Interviewer: The site on this target, a DUF3861 domain-containing protein from Alphaproteobacteria, poses an awkward chemical problem. Greasy side chains lie among helices, but lysines, arginines and acids crowd around them. A binder has to bury oil without stranding charge. Here are the two chains we start from.

Target: MAHTYRVTVERLEGGVPSAADEALVFQTTNHDDLFKILSAVRQKQLLAEDETAEFTIGLKLFAEVLMRHRADPPFKELFPHIGSFMKSLKR

Starting nanobody: QVQLQESGGGLVQAGGSLRLSCAASGNTENVDDMGWYRQAPGKEREFVAGIRDERTNYADSVKGRFTISRDNAKNTVYLQMNSLKPEDTAVYYCAAIRSEWFDEYWGQGTQVTVSS

Backbone model:
């Protein structure tokens, strides 16, 4: 079952959203529950706490696009390596 | 655990058609990417066609001749192969990928032989 998310990227200046830059906002669909994945990665304690969300969200958003284009260069050649990496994260 | 069972392979004359089937059973929840690979003698296994949701992808060598489709009610994926050529001769493998950690599942393969 697919899950839909809204992603917002805001530049911060002094800890508050920049008045000079508009936020990037987009919707994305992922086959995984990202919050469930985040919990799983956090429990592995491979990363600092502040890096766990950065890594997990980046990984799953990238992987969804990669799967969609797995037959096309340049994604085709990367696909088996990402698969191996994902397997090493599983536990 | 996911089990994949291919069927529909055989011997066919060049220019003919064949339809392969791959039925998935077991824990098929979150198995959202399925496809076909093939391996000819002495060659590496190569991607043929894939389906994920409604999106399909094909290797250039089969585009326009092969069509992948899915029956979600039966957890079955099909590969319709038309205008077959001797170079399509290979063992065809069904594969499925579970999205969470990219676990791969493979069938045992079905032989397709295209005679001239």
């Amino acid at each position: 079952m697919a899950h839909t998310y809204r992603v917002t990227v805001e530049r911060l200046e002094g800890g508050v959203p920049s008045a000079a830059d508009e936020a990037l906002v987009f919707q994305t669909t992922n086959h995984d529950d990202l919050f469930k994945i985040l919990s799983a990665v956090r429990q592995k304690q491979l990363l600092a706490e502040d890096e766990t969300a950065e890594f997990t969200i980046g990984l799953k958003l990238f992987a969804e696009v990669l799967m969609r284009h797995r037959a096309d260069p340049p994604f085709k050649e990367l696909f088996p390596h990402i698969g191996s990496f994902m397997k090493s994260l599983k536990r | 655990q996911v089990q994949l069972q291919e069927s529909g392979g055989g011997l066919v004359q060049a220019g003919g058609s064949l339809r392969l089937s791959c039925a998935a059973s077991g824990n098929t929840e979150n198995v959202d990417d399925m496809g076909w690979y093939r391996q000819a003698p002495g060659k590496e296994r190569e991607f043929v066609a894939g389906i994920r949701d409604e999106r399909t992808n094909y290797a250039d060598s089969v585009k326009g001749r092969f069509t992948i489709s899915r029956d979600n009610a039966k957890n079955t994926v099909y590969l319709q192969m038309n205008s077959l050529k001797p170079e399509d001769t290979a063992v065809y493998y069904c594969a499925a990928i579970r999205s969470e950690w990219f676990d791969e599942y493979w069938g045992q393969g079905t032989q397709v032989t295209v005679s001239s």

Designer: Residues are numbered sequentially along each chain. On the target, Met67, Phe79, Ile82 and Met86 supply much of the grease. Arg68, Arg70, Lys87 and Lys90 bring positive charge, Asp32 and Glu64 negative, and His31 sits in a nearby loop. The nanobody meets them mainly with its three binding loops, CDR1 to CDR3. Everything here is computed: the structures are models, and whether each change helps or hurts binding is a prediction that no experiment has checked.

Interviewer: The first step pairs Asp53Thr in CDR2 with Phe102Val in CDR3. What happens?

Designer: Predicted affinity is much lower, so the starting design remains the incumbent. Asp53 had hydrogen-bonded to target His31, while Phe102 filled the greasy area between Ala63, Met67, Phe79, Ile82, Gly83 and Met86. With both mutations, the model can't place either new side chain reliably. Valine is much smaller than phenylalanine and may fill that area poorly, but the pair doesn't separate its effect from that of Asp53Thr.

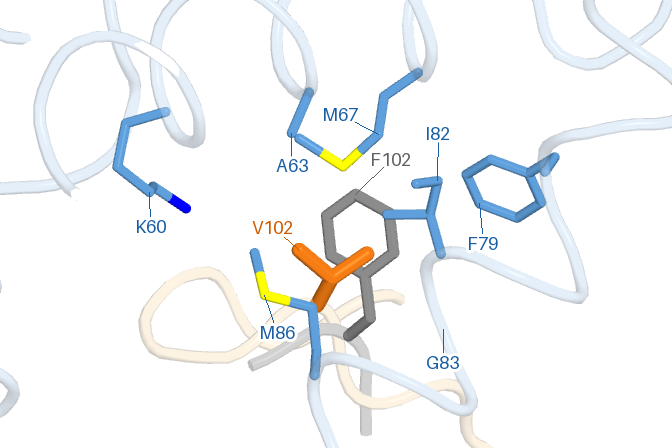
Close-up of Phe102Val, with the old side chain gray, the new one orange and target residues including Met67, Phe79, Ile82 and Met86 blue. Only one of the repeated predictions is pictured each time, with dashes for its possible hydrogen bonds; the text follows the consensus of the predictions, so the two can differ.

Interviewer: Next comes a single mutation in CDR3, Ser99Ala. How does it fare?

Designer: Predicted affinity is lower, and the incumbent stands. Ser99 hydrogen-bonds to target Asp32, and its backbone makes another hydrogen bond to Lys60. Alanine keeps the backbone bond but has no hydroxyl for Asp32. That lost polar contact may account for the drop, even though Phe47 and Trp101 pick up some new packing on Arg70 and Lys44.

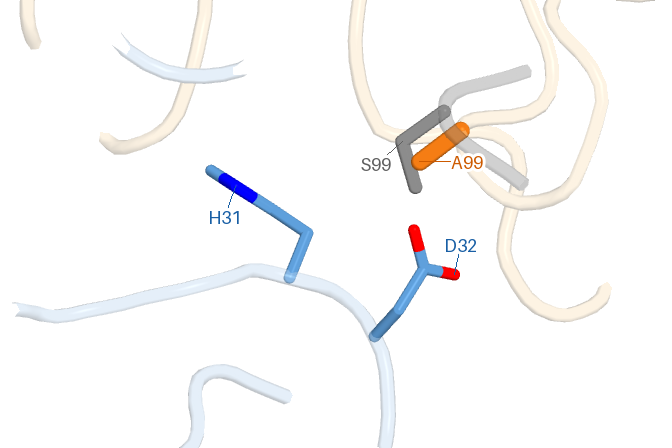
Close-up of Ser99Ala beside target residues His31 and Asp32.

Interviewer: Arg55Tyr in CDR2 now joins Phe102Trp in CDR3. Where does that lead?

Designer: To a higher predicted affinity. Both mutations carry forward in a new incumbent. Arg55 had sat against target Arg68, positive beside positive; Tyr55 still packs there without the charge. Trp102 keeps all of Phe102's contacts and adds Leu66. Less repulsion and a larger aromatic surface are both plausible reasons, though their shares can't be told apart. Elsewhere, Glu104 gains a salt bridge with Lys87.

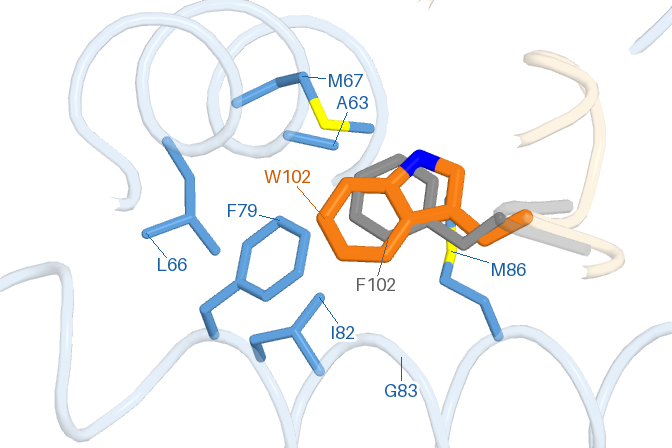
Close-up of Phe102Trp among target residues Ala63, Leu66, Met67, Phe79, Ile82, Gly83 and Met86.

Interviewer: Then Asn57Ser in CDR2 and Trp102Val in CDR3, tried together?

Designer: Predicted affinity is much lower, so neither is kept. Trp102 had touched seven target residues, and Val102 holds only Met86. Ser57 makes just faint contact with Ala71, where Asn57 had packed. The Glu104 salt bridge to Lys87 disappears too. Valine's small size probably leaves much of the greasy surface uncovered, though Asn57Ser may also contribute.

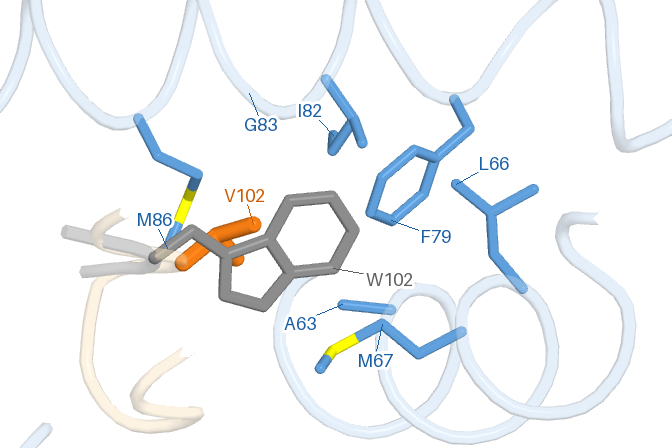
Close-up of Trp102Val with target residues including Leu66, Met67, Phe79 and Met86.

Interviewer: What about Trp101Asp and Trp102Val, neighbors in CDR3?

Designer: This step also brings a much lower predicted affinity, and the incumbent is unchanged. Trp101 had packed on target Ile37, Leu89 and Lys90, next to Trp102's greasy contacts. Neither replacement gets a dependable position in the model. Two large aromatic surfaces are gone at once, which likely costs a lot of burial, but the step can't say which loss matters more.

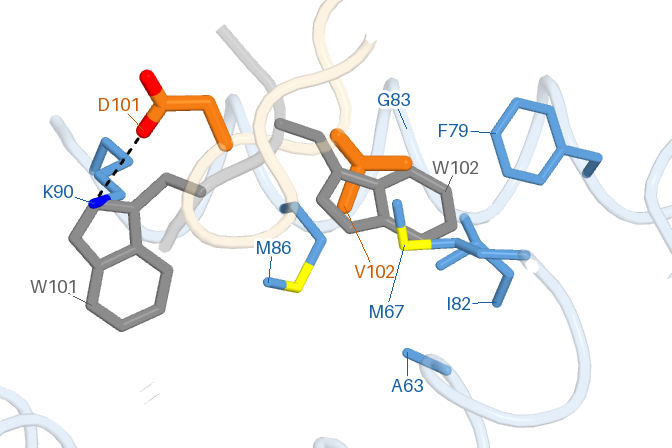
Close-up of Trp101Asp and Trp102Val near target residues including Met67, Phe79, Met86 and Lys90.

Interviewer: Away from CDR3, the next pair is Asp32Thr in CDR1 and Arg52Ser in CDR2. Does it matter?

Designer: Barely: predicted affinity is about the same, and the incumbent is retained. That is surprising, because Arg52 had formed a salt bridge with target Glu64, a hydrogen bond to His31 and packing on Met67, while Ser52 has no lasting contact. Thr32 still packs on His31, as Asp32 did. Tyr55 now reaches Met67, which may offset some of the loss, but the contacts don't fully explain the result.

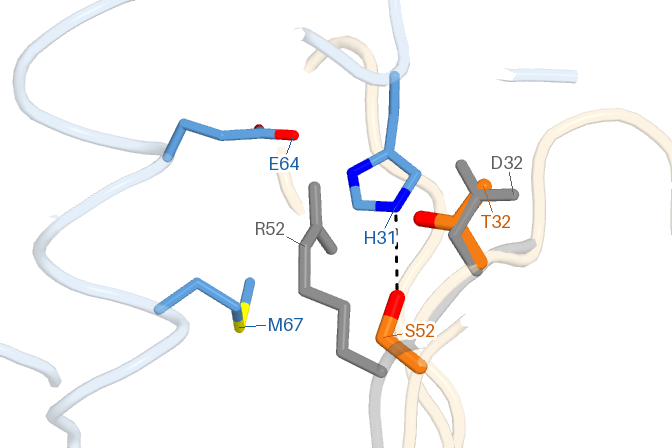
Close-up of Asp32Thr and Arg52Ser beside target residues His31, Glu64 and Met67.

Interviewer: And Val31Ile, a single mutation in CDR1?

Designer: No real change in predicted affinity, so it isn't adopted. Neither valine nor isoleucine at this position has a stable contact with the target. An extra bit of grease that touches nothing would be expected to do little.

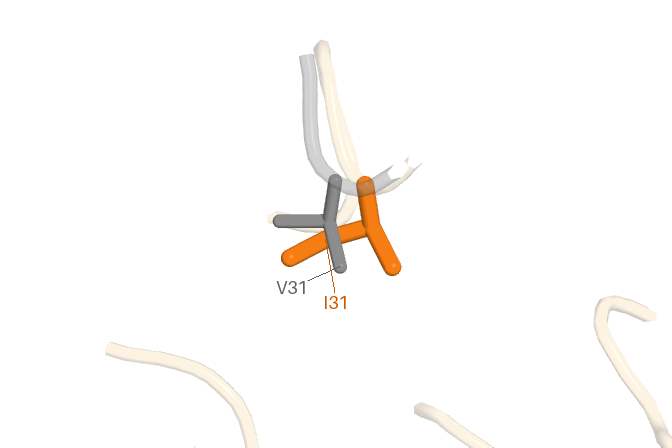
Close-up of Val31Ile, with no target residue near enough to be drawn.

Interviewer: Asp33Glu in CDR1 is then combined with Arg52Met in CDR2. What is the verdict?

Designer: Predicted affinity is higher, and both mutations enter the incumbent. Glu33 keeps the salt bridge that Asp33 made with target Arg70 and also packs on that residue. Met52 gives up Arg52's salt bridge with Glu64 and its hydrogen bond to His31, yet packs on His31, Met67 and Arg68. Longer reach at 33 and a greasy, flexible side chain at 52 could each help. Asn57 also gains a hydrogen bond to the backbone of Arg70.

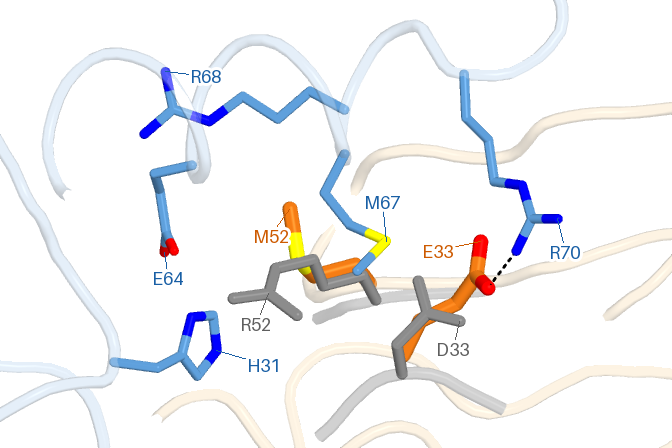
Close-up of Asp33Glu and Arg52Met with target residues His31, Glu64, Met67, Arg68 and Arg70.

Interviewer: Glu29Tyr in CDR1 comes next, alongside Trp102Ile in CDR3. Is the new incumbent replaced?

Designer: No, predicted affinity is much lower. Trp102 had covered the greasy patch from Ala63 to Met86, whereas Ile102 packs only on Met86. Isoleucine is oily but lacks tryptophan's broad surface, a likely reason for the fall. Residue 29 sits at the edge: Glu29 brushes target Met1 and Tyr29 brushes Lys36. Its own effect stays unresolved, and several CDR1 contacts shift as well.

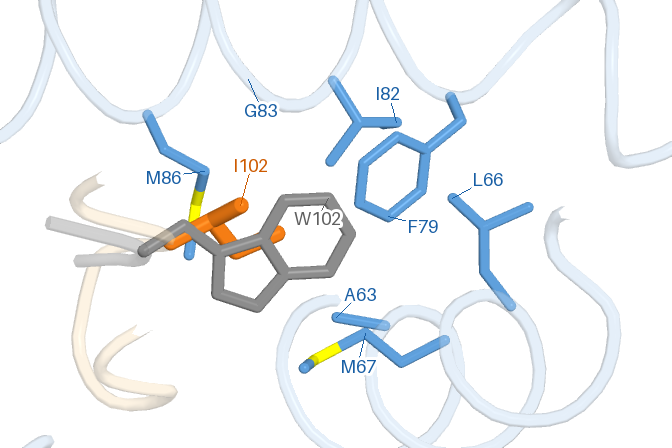
Close-up of Trp102Ile among target residues including Ala63, Leu66, Met67, Phe79 and Met86.

Interviewer: Now two phenylalanines in CDR3, Ser99Phe and Asp103Phe. How do they do?

Designer: Badly: predicted affinity is much lower, and both are dropped. Ser99 had contacted His31, Asp32 and Lys60; Phe99 turns to Ala63 and Met67 instead. Asp103 had paired its negative charge with Lys90, and Phe103 keeps the packing but not the salt bridge. Exchanging polar partners for grease is a reasonable explanation, shared between two mutations that aren't tested apart.

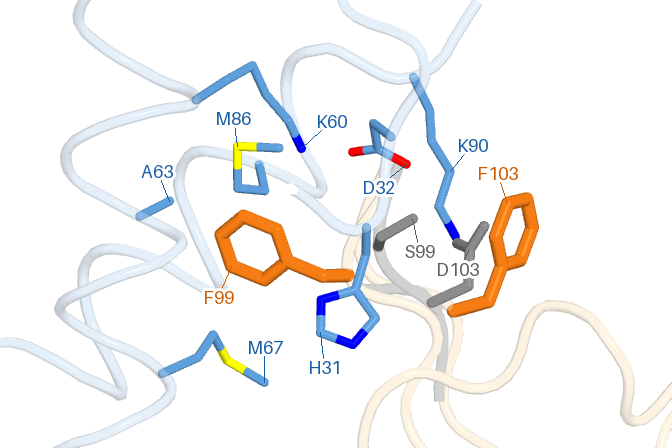
Close-up of Ser99Phe and Asp103Phe near target residues including His31, Asp32, Met67 and Lys90.

Interviewer: The next step takes Glu33Ala in CDR1 with Tyr55Arg in CDR2, which brings back the original residue at 55. What follows?

Designer: A much lower predicted affinity, with the incumbent left in place. Ala33 still touches target Met67 but loses the salt bridge and packing on Arg70. Arg55 again puts a positive charge near Arg68. Both changes leave the target's positive charges less well matched, which probably hurts, though the pair can't apportion the damage.

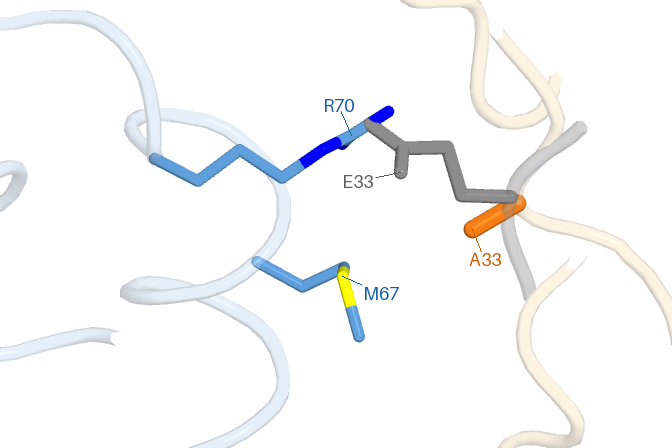
Close-up of Glu33Ala beside target residues Met67 and Arg70.

Interviewer: Glu29Ile tests CDR1's edge on its own. Any effect?

Designer: Essentially none; predicted affinity holds level and the incumbent is kept. Glu29 made only slight contact with target Met1, and Ile29 has no stable contact at all. With so little touching the target either way, a small effect is what one would expect.

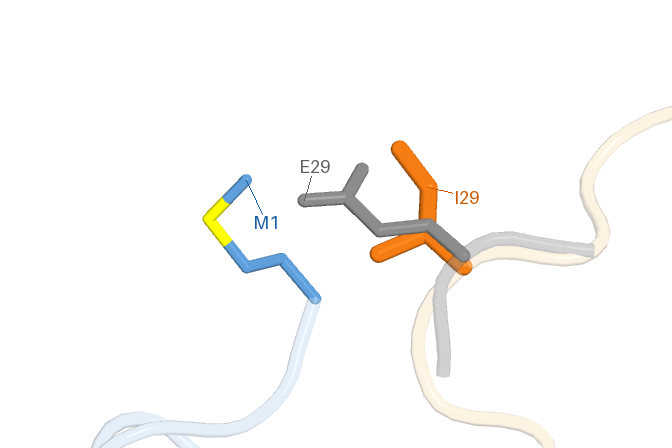
Close-up of Glu29Ile near target residue Met1.

Interviewer: Two aromatic exchanges follow, Tyr55Trp in CDR2 and Trp101Tyr in CDR3. Do they help?

Designer: They don't: predicted affinity is much lower, and neither goes forward. Tyr55 had packed on target Arg68, and Trp101 on Lys44, Leu89 and Lys90. The model is unsure where both new side chains go, so their contacts can't be compared. Tyrosine is smaller and more polar than tryptophan, which may weaken position 101, but the larger residue at 55 could be at fault too.

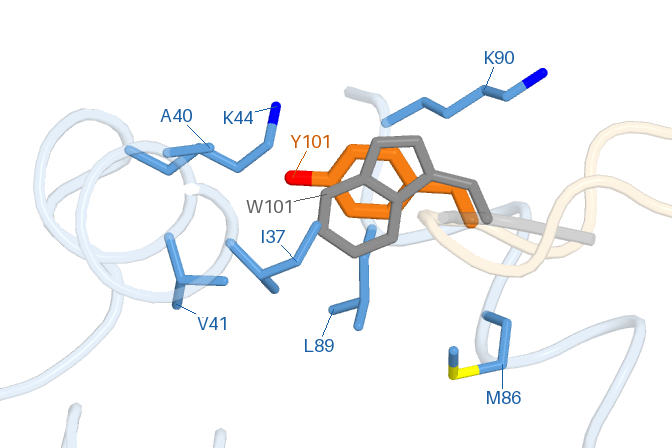
Close-up of Trp101Tyr with target residues including Ile37, Lys44, Leu89 and Lys90.

Interviewer: What do Ser99Pro and Glu100Val do, side by side in CDR3?

Designer: They leave predicted affinity much lower, so the incumbent survives. Ser99's contacts with His31, Asp32 and Lys60 shrink to faint touches. Glu100's backbone had hydrogen-bonded to Asp32 and Lys60, and those bonds vanish, although Val100 still packs on Ile37. Proline stiffens the backbone, which may upset this part of the loop. Removing Glu100's negative charge from beside Asp32 doesn't rescue the pair.

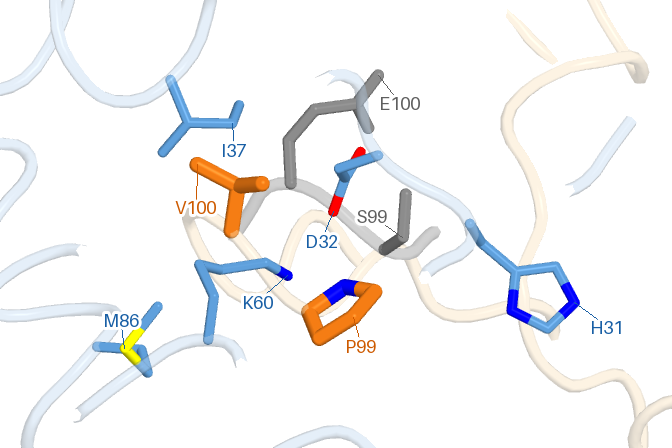
Close-up of Ser99Pro and Glu100Val beside target residues His31, Asp32, Ile37, Lys60 and Met86.

Interviewer: Ser99Lys and Asp103Trp are the next CDR3 pair. A lysine might find Asp32, so what is predicted?

Designer: Much lower predicted affinity, and no change of incumbent. Opposite charges alone don't save it: the model settles on no trustworthy position for Lys99 or Trp103. Asp103's salt bridge with target Lys90 and Ser99's polar contacts are no longer seen. Losing the negative charge at 103 is one plausible cost, with the bulk of Lys99 another.

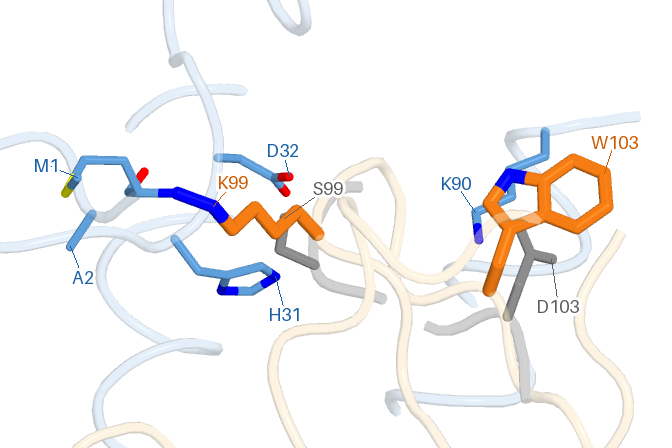
Close-up of Ser99Lys and Asp103Trp near target residues including His31, Asp32 and Lys90.

Interviewer: Back in CDR1, Asp32Met is made alone. What does it show?

Designer: Predicted affinity is higher, and Met32 joins the incumbent. Asp32 of the binder had hydrogen-bonded to target His31 but sat near Glu64, negative beside negative. Met32 gives up the hydrogen bond, keeps packing on His31 and adds Met67. Relief from repulsion plus greasy contact is the likely reason, and since this is a single mutation, the gain belongs to it.

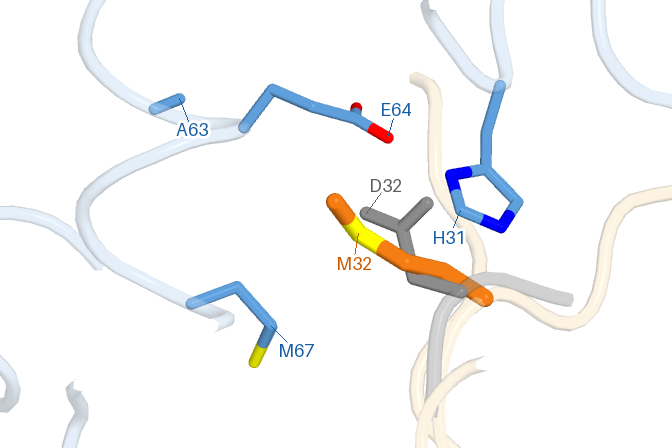
Close-up of Asp32Met with target residues His31, Ala63, Glu64 and Met67.

Interviewer: Then Glu29Leu in CDR1 with Ser99Asp in CDR3. Does the incumbent change again?

Designer: It doesn't, as predicted affinity is about equal. Leu29 keeps the backbone hydrogen bond to target Met1. Asp99 still packs on His31 but loses the hydrogen bonds to Asp32 and Lys60 and brings a negative charge close to Asp32. On paper that should hurt, and the contacts don't show why it doesn't. So Ser99's bond to Asp32 can't be strictly essential, despite the lower prediction for Ser99Ala.

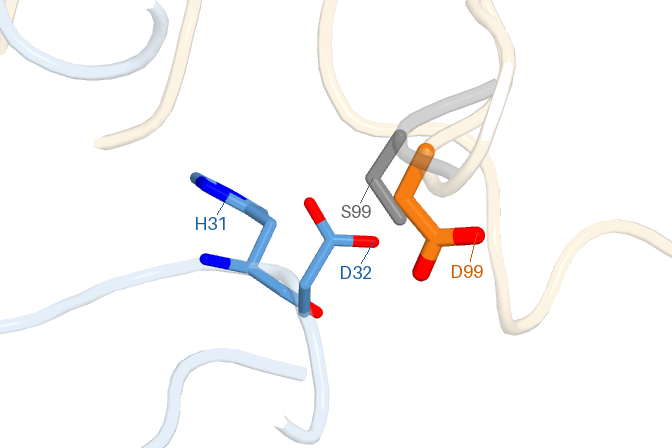
Close-up of Ser99Asp beside target residues His31 and Asp32.

Interviewer: Which design stands at the end?

Designer: The one with Asp32Met, Asp33Glu, Arg52Met, Arg55Tyr and Phe102Trp. Its predicted affinity is much higher than the starting design's, and its modelled interface is confident.

Best design: QVQLQESGGGLVQAGGSLRLSCAASGNTENVMEMGWYRQAPGKEREFVAGIMDEYTNYADSVKGRFTISRDNAKNTVYLQMNSLKPEDTAVYYCAAIRSEWWDEYWGQGTQVTVSS

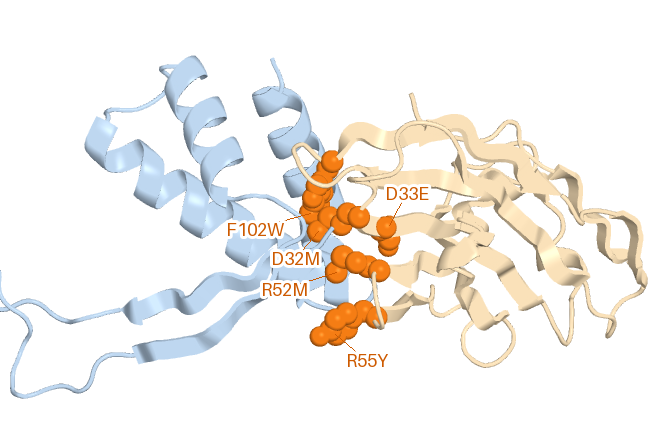
The whole complex, with the target pale blue, the binder pale orange and the side chains that differ from the start shown as orange spheres.

Interviewer: So what does this target want from a binder?

Designer: Above all, the predictions favor a broad aromatic at 102, ideally tryptophan, over the patch formed by Met67, Phe79, Ile82 and Met86. Valine and isoleucine fall short there each time, always with a partner mutation. Tryptophan also looks best at 101, against Leu89 and the lysines, though Asp and Tyr were tested only in pairs.

Around that core, the predictions favor methionine at 32 and 52, packing on His31 and Met67. The case is firmer at 32, where the mutation stands alone. Negative charge suits positions near the target's basic residues: Glu33 by Arg70 and Asp103 by Lys90. Tyr55 looks preferable to arginine beside Arg68. Each of these three rests on paired mutations.

Position 99 seems to prefer something small and polar. Alanine lowers the prediction by itself; Phe, Pro and Lys do badly in company, while Asp is tolerated alongside Glu29Leu. Positions 29 and 31 offer little leverage, as Glu29Ile and Val31Ile alone change almost nothing.

What to avoid, then, is shrinking the aromatic core, placing positive charge against Arg68, or giving up the acids that face Arg70 and Lys90. A salt bridge isn't automatically worth keeping, though: the best design does without the one between Arg52 and Glu64.